# Nanobody design against a bacterial AMP-binding enzyme C-terminal domain

The target was a bacterial protein containing an AMP-binding enzyme C-terminal domain, and the sequence used may cover just one domain of it. The site lay near the end of that sequence, on a loop, a short helix and the residues just beyond.

Target sequence: MIISGGENIHPVEIEDVLARHAGVKDVAVIGEPDEKWGERVVAFVVPASALTADALDQHCRASGDLANFKRPRRFVFVAAIPKTASGKILRRLLRHGQYTEVRP

Starting nanobody (VHH): QVQLQESGGGLVQAGGSLRLSCAASGSVSSIDMTGWYRQAPGKEREFVAAIISDGNTFYADSVKGRFTISRDNAKNTVYLQMNSLKPEDTAVYYCAVLLIGDDDPEYWGQGTQVTVSS

This is the structural model for those sequences.
Amino acid sequence: MIISGGENIHPVEIEDVLARHAGVKDVAVIGEPDEKWGERVVAFVVPASALTADALDQHCRASGDLANFKRPRRFVFVAAIPKTASGKILRRLLRHGQYTEVRP
Amino acid sequence: QVQLQESGGGLVQAGGSLRLSCAASGSVSSIDMTGWYRQAPGKEREFVAAIISDGNTFYADSVKGRFTISRDNAKNTVYLQMNSLKPEDTAVYYCAVLLIGDDDPEYWGQGTQVTVSS
Repeated sequence: MIISGGENIHPVEIEDVLARHAGVKDVAVIGEPDEKWGERVVAFVVPASALTADALDQHCRASGDLANFKRPRRFVFVAAIPKTASGKILRRLLRHGQYTEVRP
Repeated sequence: QVQLQESGGGLVQAGGSLRLSCAASGSVSSIDMTGWYRQAPGKEREFVAAIISDGNTFYADSVKGRFTISRDNAKNTVYLQMNSLKPEDTAVYYCAVLLIGDDDPEYWGQGTQVTVSS
């Protein structure tokens, strides 16, 4: 759970919206420290095709399923999302920089 | 429900090697990830290495190629083999575990000091 500006945000809700975009192969959402909000939403995306942060932001806005404070403030494009054998996203490893950034 | 005991720290000359151990007891079947972290004086604790339940390993860039994390399931012990040690590796090393179902580690060892002299 992410807490931003005193609001509770569940990563899966945002991940579900982002996963609907055809250019998204895989996605994980975390909170990162923010001086103003405590935490802000960051999305880590494995691209399936050419993809931009602006396209994903417009996708989130157009979906209608996310309140403004839940939309990612930053997108990071990565080669893979760290997971257990059962498929559980290891968000702590993302917080520790355990990913390879890629150009979308 | 999990207790962690680090060992294997000490004083070593630059270029030398040490092997740290993190022995786990209690509800060890619930461990999803075991990690090593370190904290030098006046600095924040930083990630070093982790091994997850499927055997995959992860390393901070500063230690890749020099450190190897491994696990002995029979002993419920995770090891950190530290080779080619440098003075900047000097720190207190902590092991920590992430349990199945948890997002944050709740169980930390007390730490073991590693000192690398030039």

Residues are numbered sequentially along each chain, not by an antibody scheme. All structures and binding outcomes were computed predictions, not measurements.

The target's loop ran from Pro82 to Leu90, and its helix presented Arg92, Leu93 and His96, followed by Gln98. In the starting model, the binder's CDR1 touched the target's Thr84 and Leu93, CDR2 lay along the loop and reached Leu93 and Gln98, and CDR3 met Lys88 and Arg92. The binder's framework residues Tyr37 and Phe47 rested against the target's His96.

Every change was made in the binder. Each trial was compared with the baseline, the best design up to that point, and its changes were kept only where stated.

## Trial 1: Met33Tyr + Ile52Tyr + Asp54Gly + Phe58Lys

Together, these changes were predicted to impair binding. Met33 in CDR1 had touched the target's Leu93, while in CDR2 Ile52 had met Leu90, Asp54 had met Ala85, and Phe58 had lain against Pro82, Leu93 and Gln98. The variant could not be placed reliably. Adding bulk and charge to a largely nonpolar patch may have disrupted it, but no single change could be blamed.

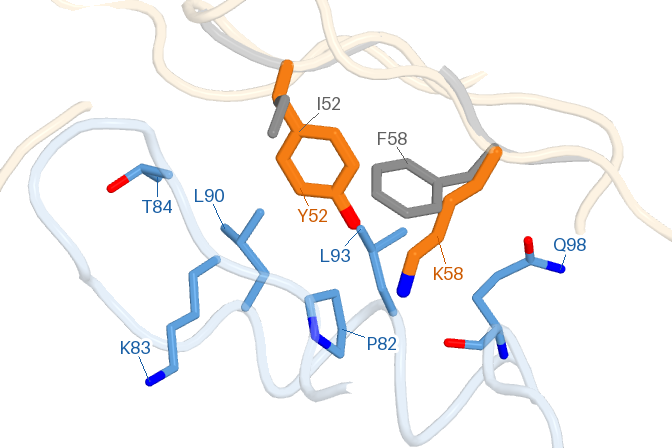
Phe58Lys and Ile52Tyr laid onto the earlier pose near the target's Pro82, Leu90, Leu93 and Gln98, with old side chains gray, new ones orange and target residues blue. The close-ups each come from a single predicted structure, whose polar contacts are dashed; the text counts only contacts that most of the models share.

## Trial 2: Ile52Val

Computed binding stayed about level. Valine kept this CDR2 position's contact with the target's Leu90 and also touched Thr84. It is a carbon smaller than isoleucine but likewise branches next to the backbone, which probably preserved the fit.

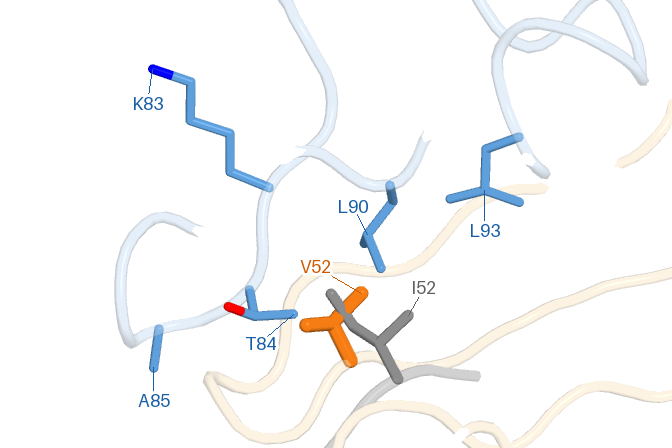
Ile52Val beside the target's Thr84, Leu90 and Leu93.

## Trial 3: Phe58Trp

The tryptophan variant was predicted to bind worse. Phenylalanine had fitted against the target's Pro82, Leu93 and Gln98, whereas the variant had no dependable pose. The double ring may have been too large for that space.

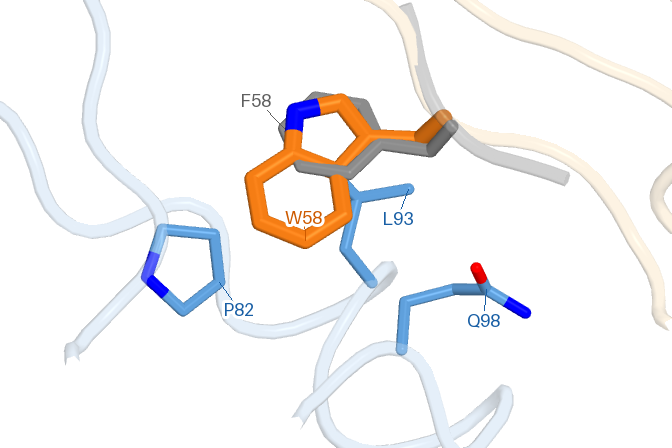
Phe58Trp with the target's Pro82, Leu93 and Gln98.

## Trial 4: Phe58Lys

Computed binding went down with this change alone. The model again failed to settle on a binding arrangement. A flexible, charged chain was probably a poor substitute for a flat ring against the target's nonpolar Pro82 and Leu93. This could have accounted for trial 1, although it did not clear the other changes made there.

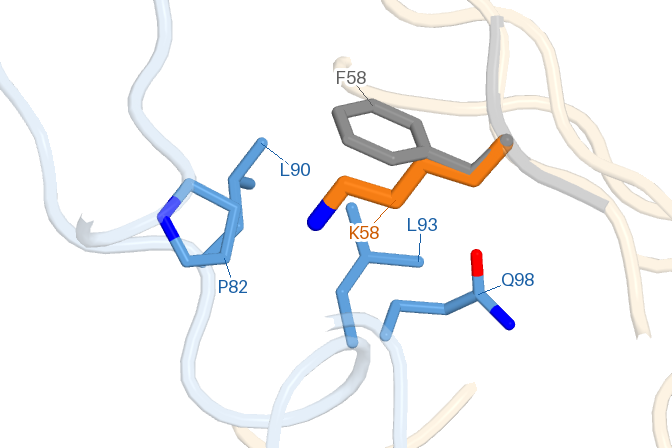
Phe58Lys laid onto the earlier pose near the target's Pro82, Leu93 and Gln98.

## Trial 5: Ser53Asp

This change was predicted to improve binding, and the variant became the baseline. Serine at this CDR2 position had made no lasting contact. Aspartate rested against the target's Thr84 and hydrogen-bonded to the backbone of Ala85. A short carboxylate is a good acceptor for an exposed backbone NH, so it plausibly anchored CDR2 to the loop. In this baseline, the binder's Asp32 also formed a salt bridge with the target's Lys88.

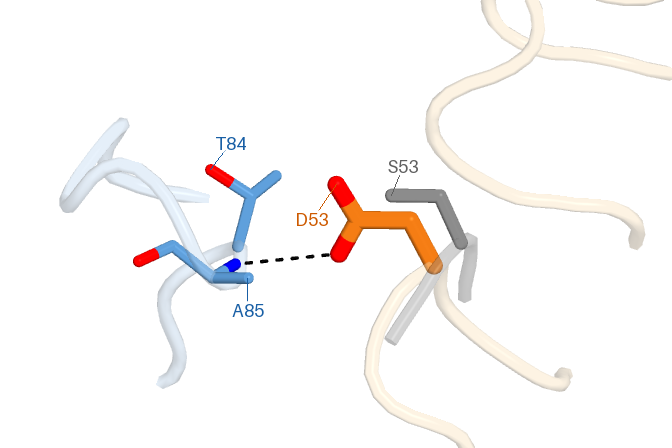
Ser53Asp beside the target's Thr84 and Ala85.

## Trial 6: Asp32Ser + Asp54Glu

Computed binding fell sharply. Ser32 in CDR1 gave up the salt bridge to the target's Lys88 and only grazed Thr84. Glu54 kept the contact with Ala85 and added a hydrogen bond to its backbone, but the binder's Asp53 lost its contact with Thr84. The new bond evidently did not offset the losses, though this trial could not separate the two changes.

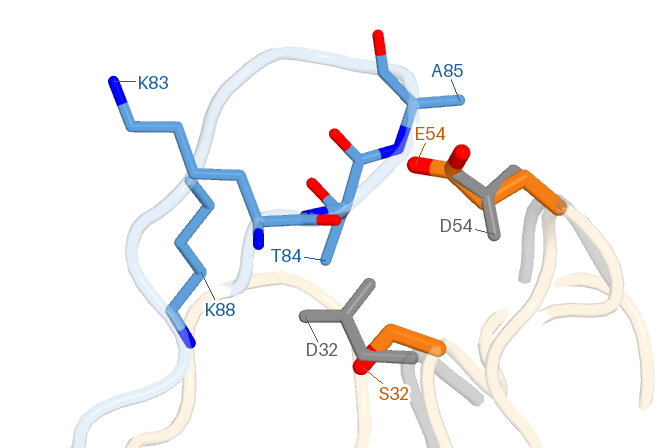
Asp54Glu and Asp32Ser near the target's Thr84, Ala85 and Lys88.

## Trial 7: Phe58Tyr

The swap was predicted to be harmless, with no clear gain. Tyrosine met the same target residues, Pro82, Leu93 and Gln98. The six-membered ring seemed to be what mattered, and there was apparently room for a hydroxyl.

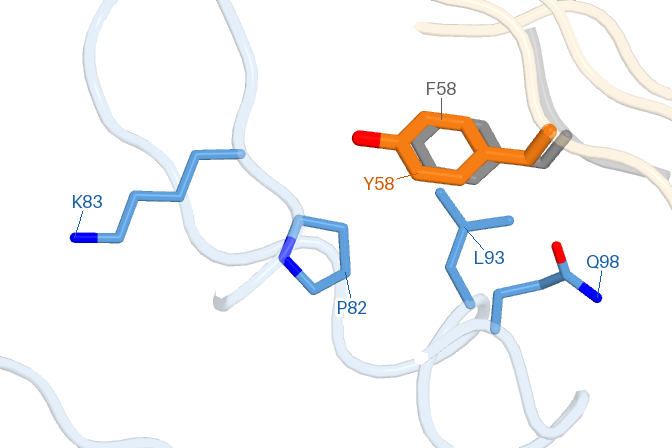
Phe58Tyr against the target's Pro82, Leu93 and Gln98.

## Trial 8: Ile52Leu + Asp53Glu

This pair was predicted to be harmful. Leu52 still touched the target's Leu90, but Glu53 only brushed Ala85, without aspartate's backbone hydrogen bond or Thr84 contact. The longer acid may have overshot the loop, or the neighboring leucine may have displaced it.

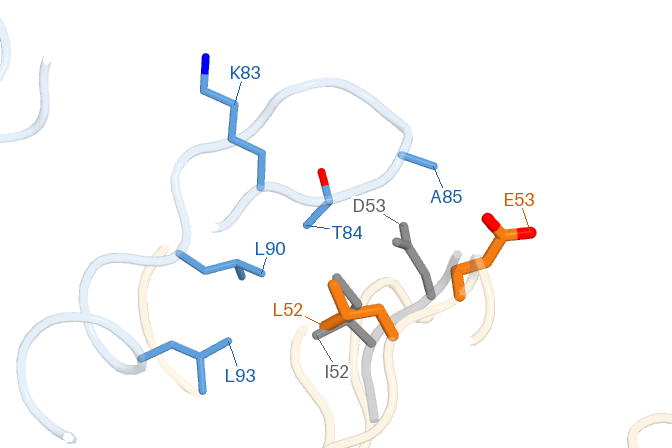
Ile52Leu and Asp53Glu near the target's Thr84, Ala85 and Leu90.

## Trial 9: Ile52Leu

On its own, leucine was predicted to bind much worse. It kept the contact with the target's Leu90, yet the binder's Asp53 lost both its Thr84 contact and its hydrogen bond to Ala85. Leucine branches farther from the backbone than isoleucine or valine, and that shape probably pushed its neighbor out of position. Glu53 was therefore not needed to explain trial 8, and the contacts did not show why that pair suffered less.

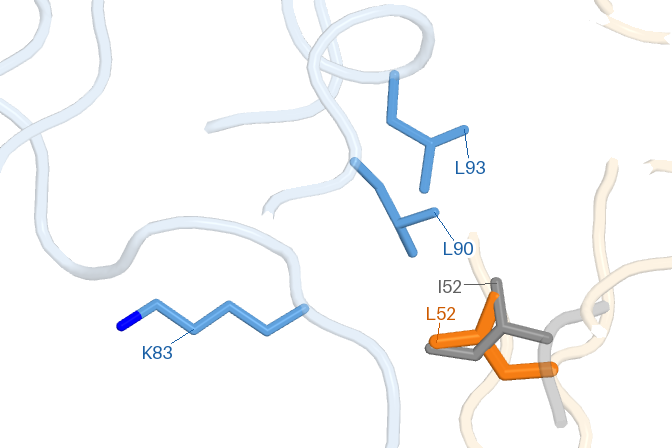
Ile52Leu near the target's Lys83, Leu90 and Leu93.

## Trial 10: Asp32Thr

Predicted binding was essentially unchanged. Threonine stayed against the target's Thr84 but could not form the salt bridge with Lys88. That charge pair apparently contributed little, as is common when water competes for both partners.

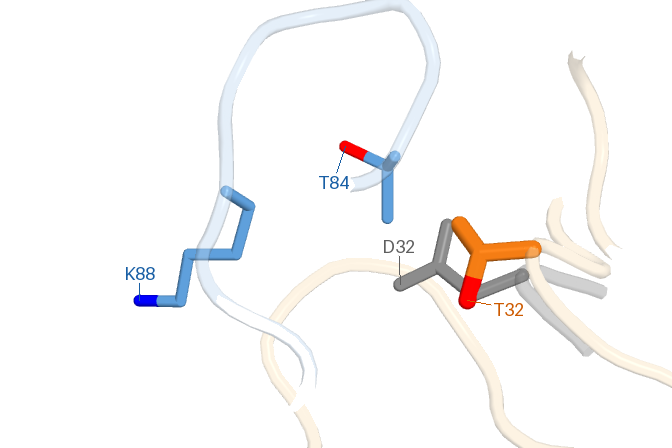
Asp32Thr near the target's Thr84 and Lys88.

## Trial 11: Ala50Met

Methionine was predicted to impair binding severely. Alanine at this CDR2 position had only skimmed the target's Leu93, and methionine made full contact with it. However, the binder's Met33 shifted from Leu93 to Leu90, and its Asp53 lost contact with Thr84. The larger side chain seemed to crowd a space that its neighbors already used.

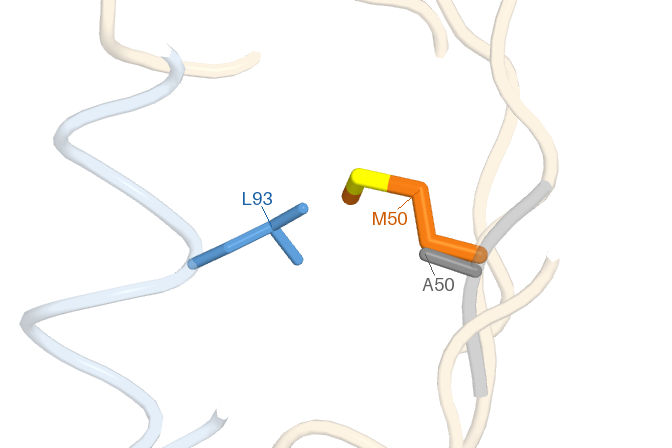
Ala50Met beside the target's Leu93.

## Trial 12: Asp32Ser

Serine alone left computed binding about where it was. As in trial 6, the salt bridge to the target's Lys88 disappeared and the Thr84 contact became marginal. The large loss in that trial thus pointed to Asp54Glu, either alone or in combination with Ser32.

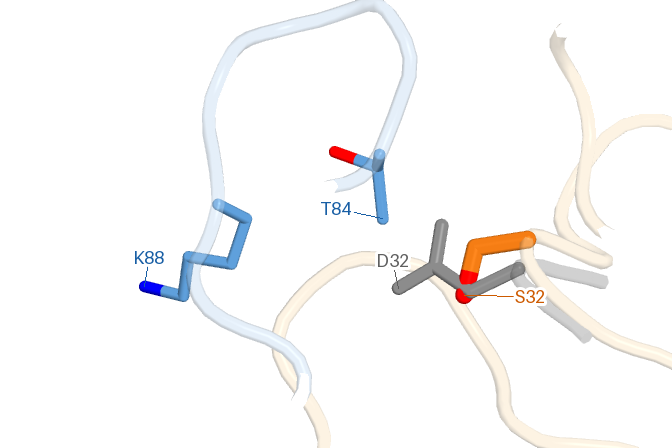
Asp32Ser near the target's Thr84 and Lys88.

## Trial 13: Asp54Thr + Ile100Val

Computed binding went up, and both changes entered the baseline. Thr54 touched the target's Ala85 as aspartate had. In CDR3, Ile100 had grazed Lys88, while Val100 made no persistent contact. The contacts did not explain the gain. Removing a negative charge beside the binder's Asp53 may have helped, but neither change was tested alone.

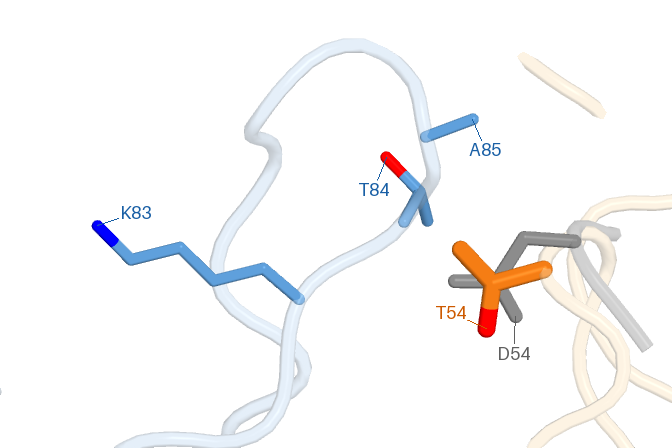
Asp54Thr near the target's Lys83, Thr84 and Ala85.

## Trial 14: Asn56Ser + Phe58Tyr + Leu99Ile + Pro105Ile

The combination was predicted to be helpful, and all four changes were carried forward. In CDR2, position 56 stayed clear of the target, and Tyr58 kept the ring's contacts with Pro82, Leu93 and Gln98. In CDR3, Ile99 lost leucine's faint touch on the target's Lys88, and Ile105 lost proline's contact with Arg92.

The new contacts came from other binder residues. Leu98 met the target's Arg92, and Val100 lay against Lys88 and bonded to it through a backbone hydrogen bond, although Phe47 lost contact with Leu93. This suggested that CDR3 had settled into a better position. Tyr58 had been neutral earlier, but no single change could be credited.

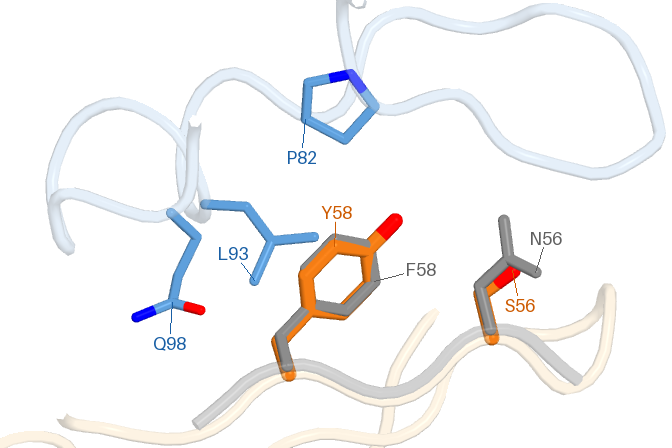
Phe58Tyr and Asn56Ser with the target's Pro82, Leu93 and Gln98.

## Trial 15: Ala50Gln

Computed binding dropped steeply. Like methionine, glutamine pressed on the target's Leu93, and the binder's Met33 picked up Leu90. This time the framework's Tyr37 lost its hydrogen bond to the target's His96. Since both a polar and a nonpolar replacement fared badly, size was the likely problem.

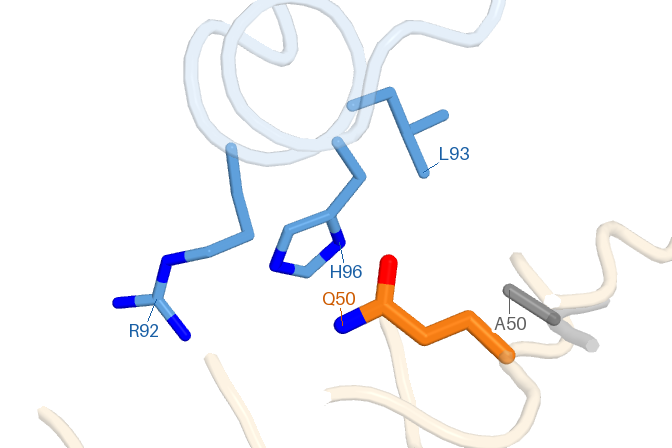
Ala50Gln near the target's Arg92, Leu93 and His96.

## Trial 16: Tyr58Asp

The aspartate variant was predicted to bind worse. It still touched the target's Leu93 and Gln98 but no longer reached Pro82. The binder's Met33 gained contacts with Leu90 and Arg92, and its Ile52 with Leu93. These apparently could not compensate for putting a short, charged group where a ring had covered nonpolar surface.

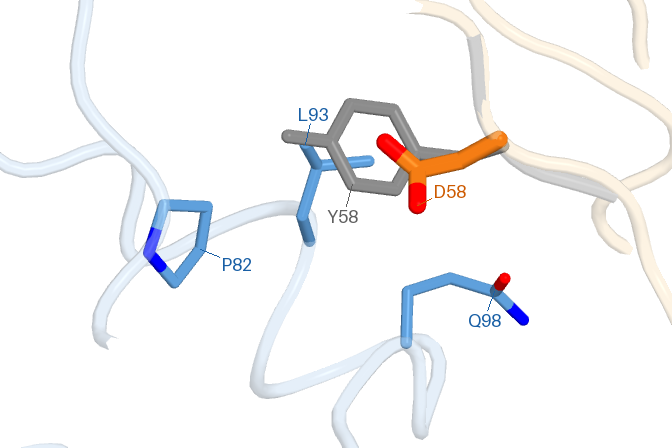
Tyr58Asp near the target's Pro82, Leu93 and Gln98.

## Trial 17: Asp32Gly

Glycine was predicted to be harmful. It lost the salt bridge to the target's Lys88 and scarcely reached Thr84, but serine had done the same without penalty on an earlier baseline. Here CDR3 also rearranged: the binder's Val100 lost its hydrogen bond to Lys88, and its Asp104 switched salt-bridge partners from Arg92 to Lys88. New contacts from the binder's Met33 to Arg92 and Phe47 to Leu93 did not make up for this. Glycine's flexibility may have loosened CDR1 and the adjacent CDR3.

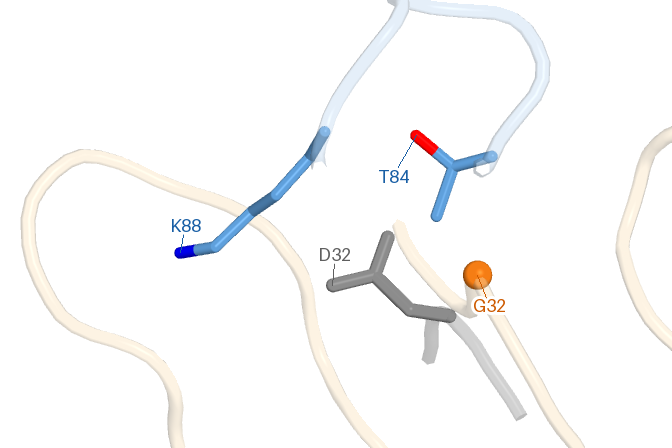
Asp32Gly near the target's Thr84 and Lys88.

## Trial 18: Tyr58Lys

Lysine was predicted to impair binding greatly. Tyrosine had covered the target's Pro82, Leu93 and Gln98, and without it no credible pose emerged. As in trial 4, the patch appeared to need a ring, and the intervening improvements did not make up for its loss.

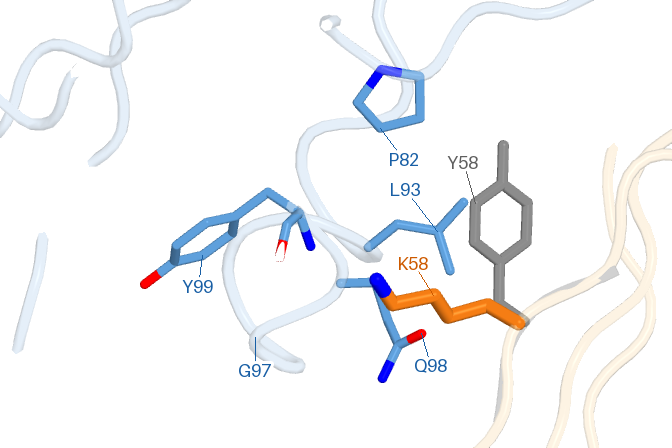
Tyr58Lys laid onto the earlier pose near the target's Pro82, Leu93 and Gln98.

## Trial 19: Asp102Leu

This change made little difference to computed binding. Asp102 in CDR3 had formed a backbone hydrogen bond with the target's Lys88 in the starting design, but by now had no stable contact. Leucine just brushed the target's Met1, and the binder's Met33 gained a contact with Arg92. Position 102 seemed too peripheral for its chemistry to matter much.

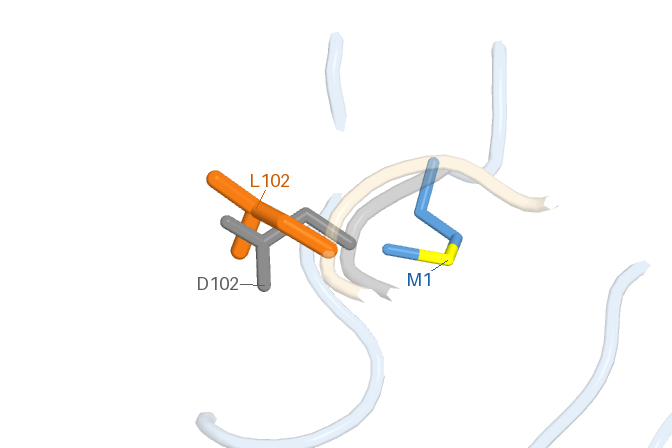
Asp102Leu near the target's Met1.

## The final design

The best design was the one from trial 14, carrying Ser53Asp + Asp54Thr + Asn56Ser + Phe58Tyr + Leu99Ile + Ile100Val + Pro105Ile. It was predicted to bind far better than the starting nanobody, and its interface was modelled with confidence.

Final sequence: QVQLQESGGGLVQAGGSLRLSCAASGSVSSIDMTGWYRQAPGKEREFVAAIIDTGSTYYADSVKGRFTISRDNAKNTVYLQMNSLKPEDTAVYYCAVLIVGDDDIEYWGQGTQVTVSS

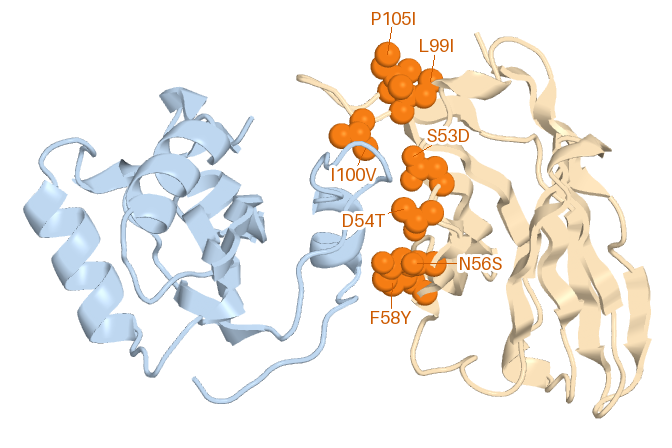
The whole final complex, with the target pale blue, the binder pale orange and side chains that differ from the start as orange spheres.

## What this target wants from a binder

The predictions favored a six-membered aromatic ring, phenylalanine or tyrosine, at binder position 58 over the target's Pro82, Leu93 and Gln98. Along the target's loop, they favored isoleucine or valine at position 52 against Leu90, and aspartate at 53 to meet Thr84 and the Ala85 backbone. Position 50 did best as a small alanine, which seemed to leave room for the binder's Met33 on Leu93. Threonine at 54 suited Ala85, though its benefit was never isolated.

Other contacts in the final model were not tested one by one. The binder's Tyr37 hydrogen-bonded to the target's His96, Phe47 lay against His96 and Gln98, and Tyr59 made a backbone hydrogen bond with Gln98. In CDR3, Val100 held the target's Lys88, while Leu98 and the acidic Asp104 and Glu106 surrounded Arg92. Position 32 accepted aspartate, threonine or serine, and 102 accepted leucine.

The predictions argued against tryptophan or charged residues at 58, leucine at 52, long side chains at 50, glycine at 32 and probably glutamate at 54. Near the target's Leu90 and Leu93 they favored a close fit over added bulk, since a new contact there often came at the cost of existing ones.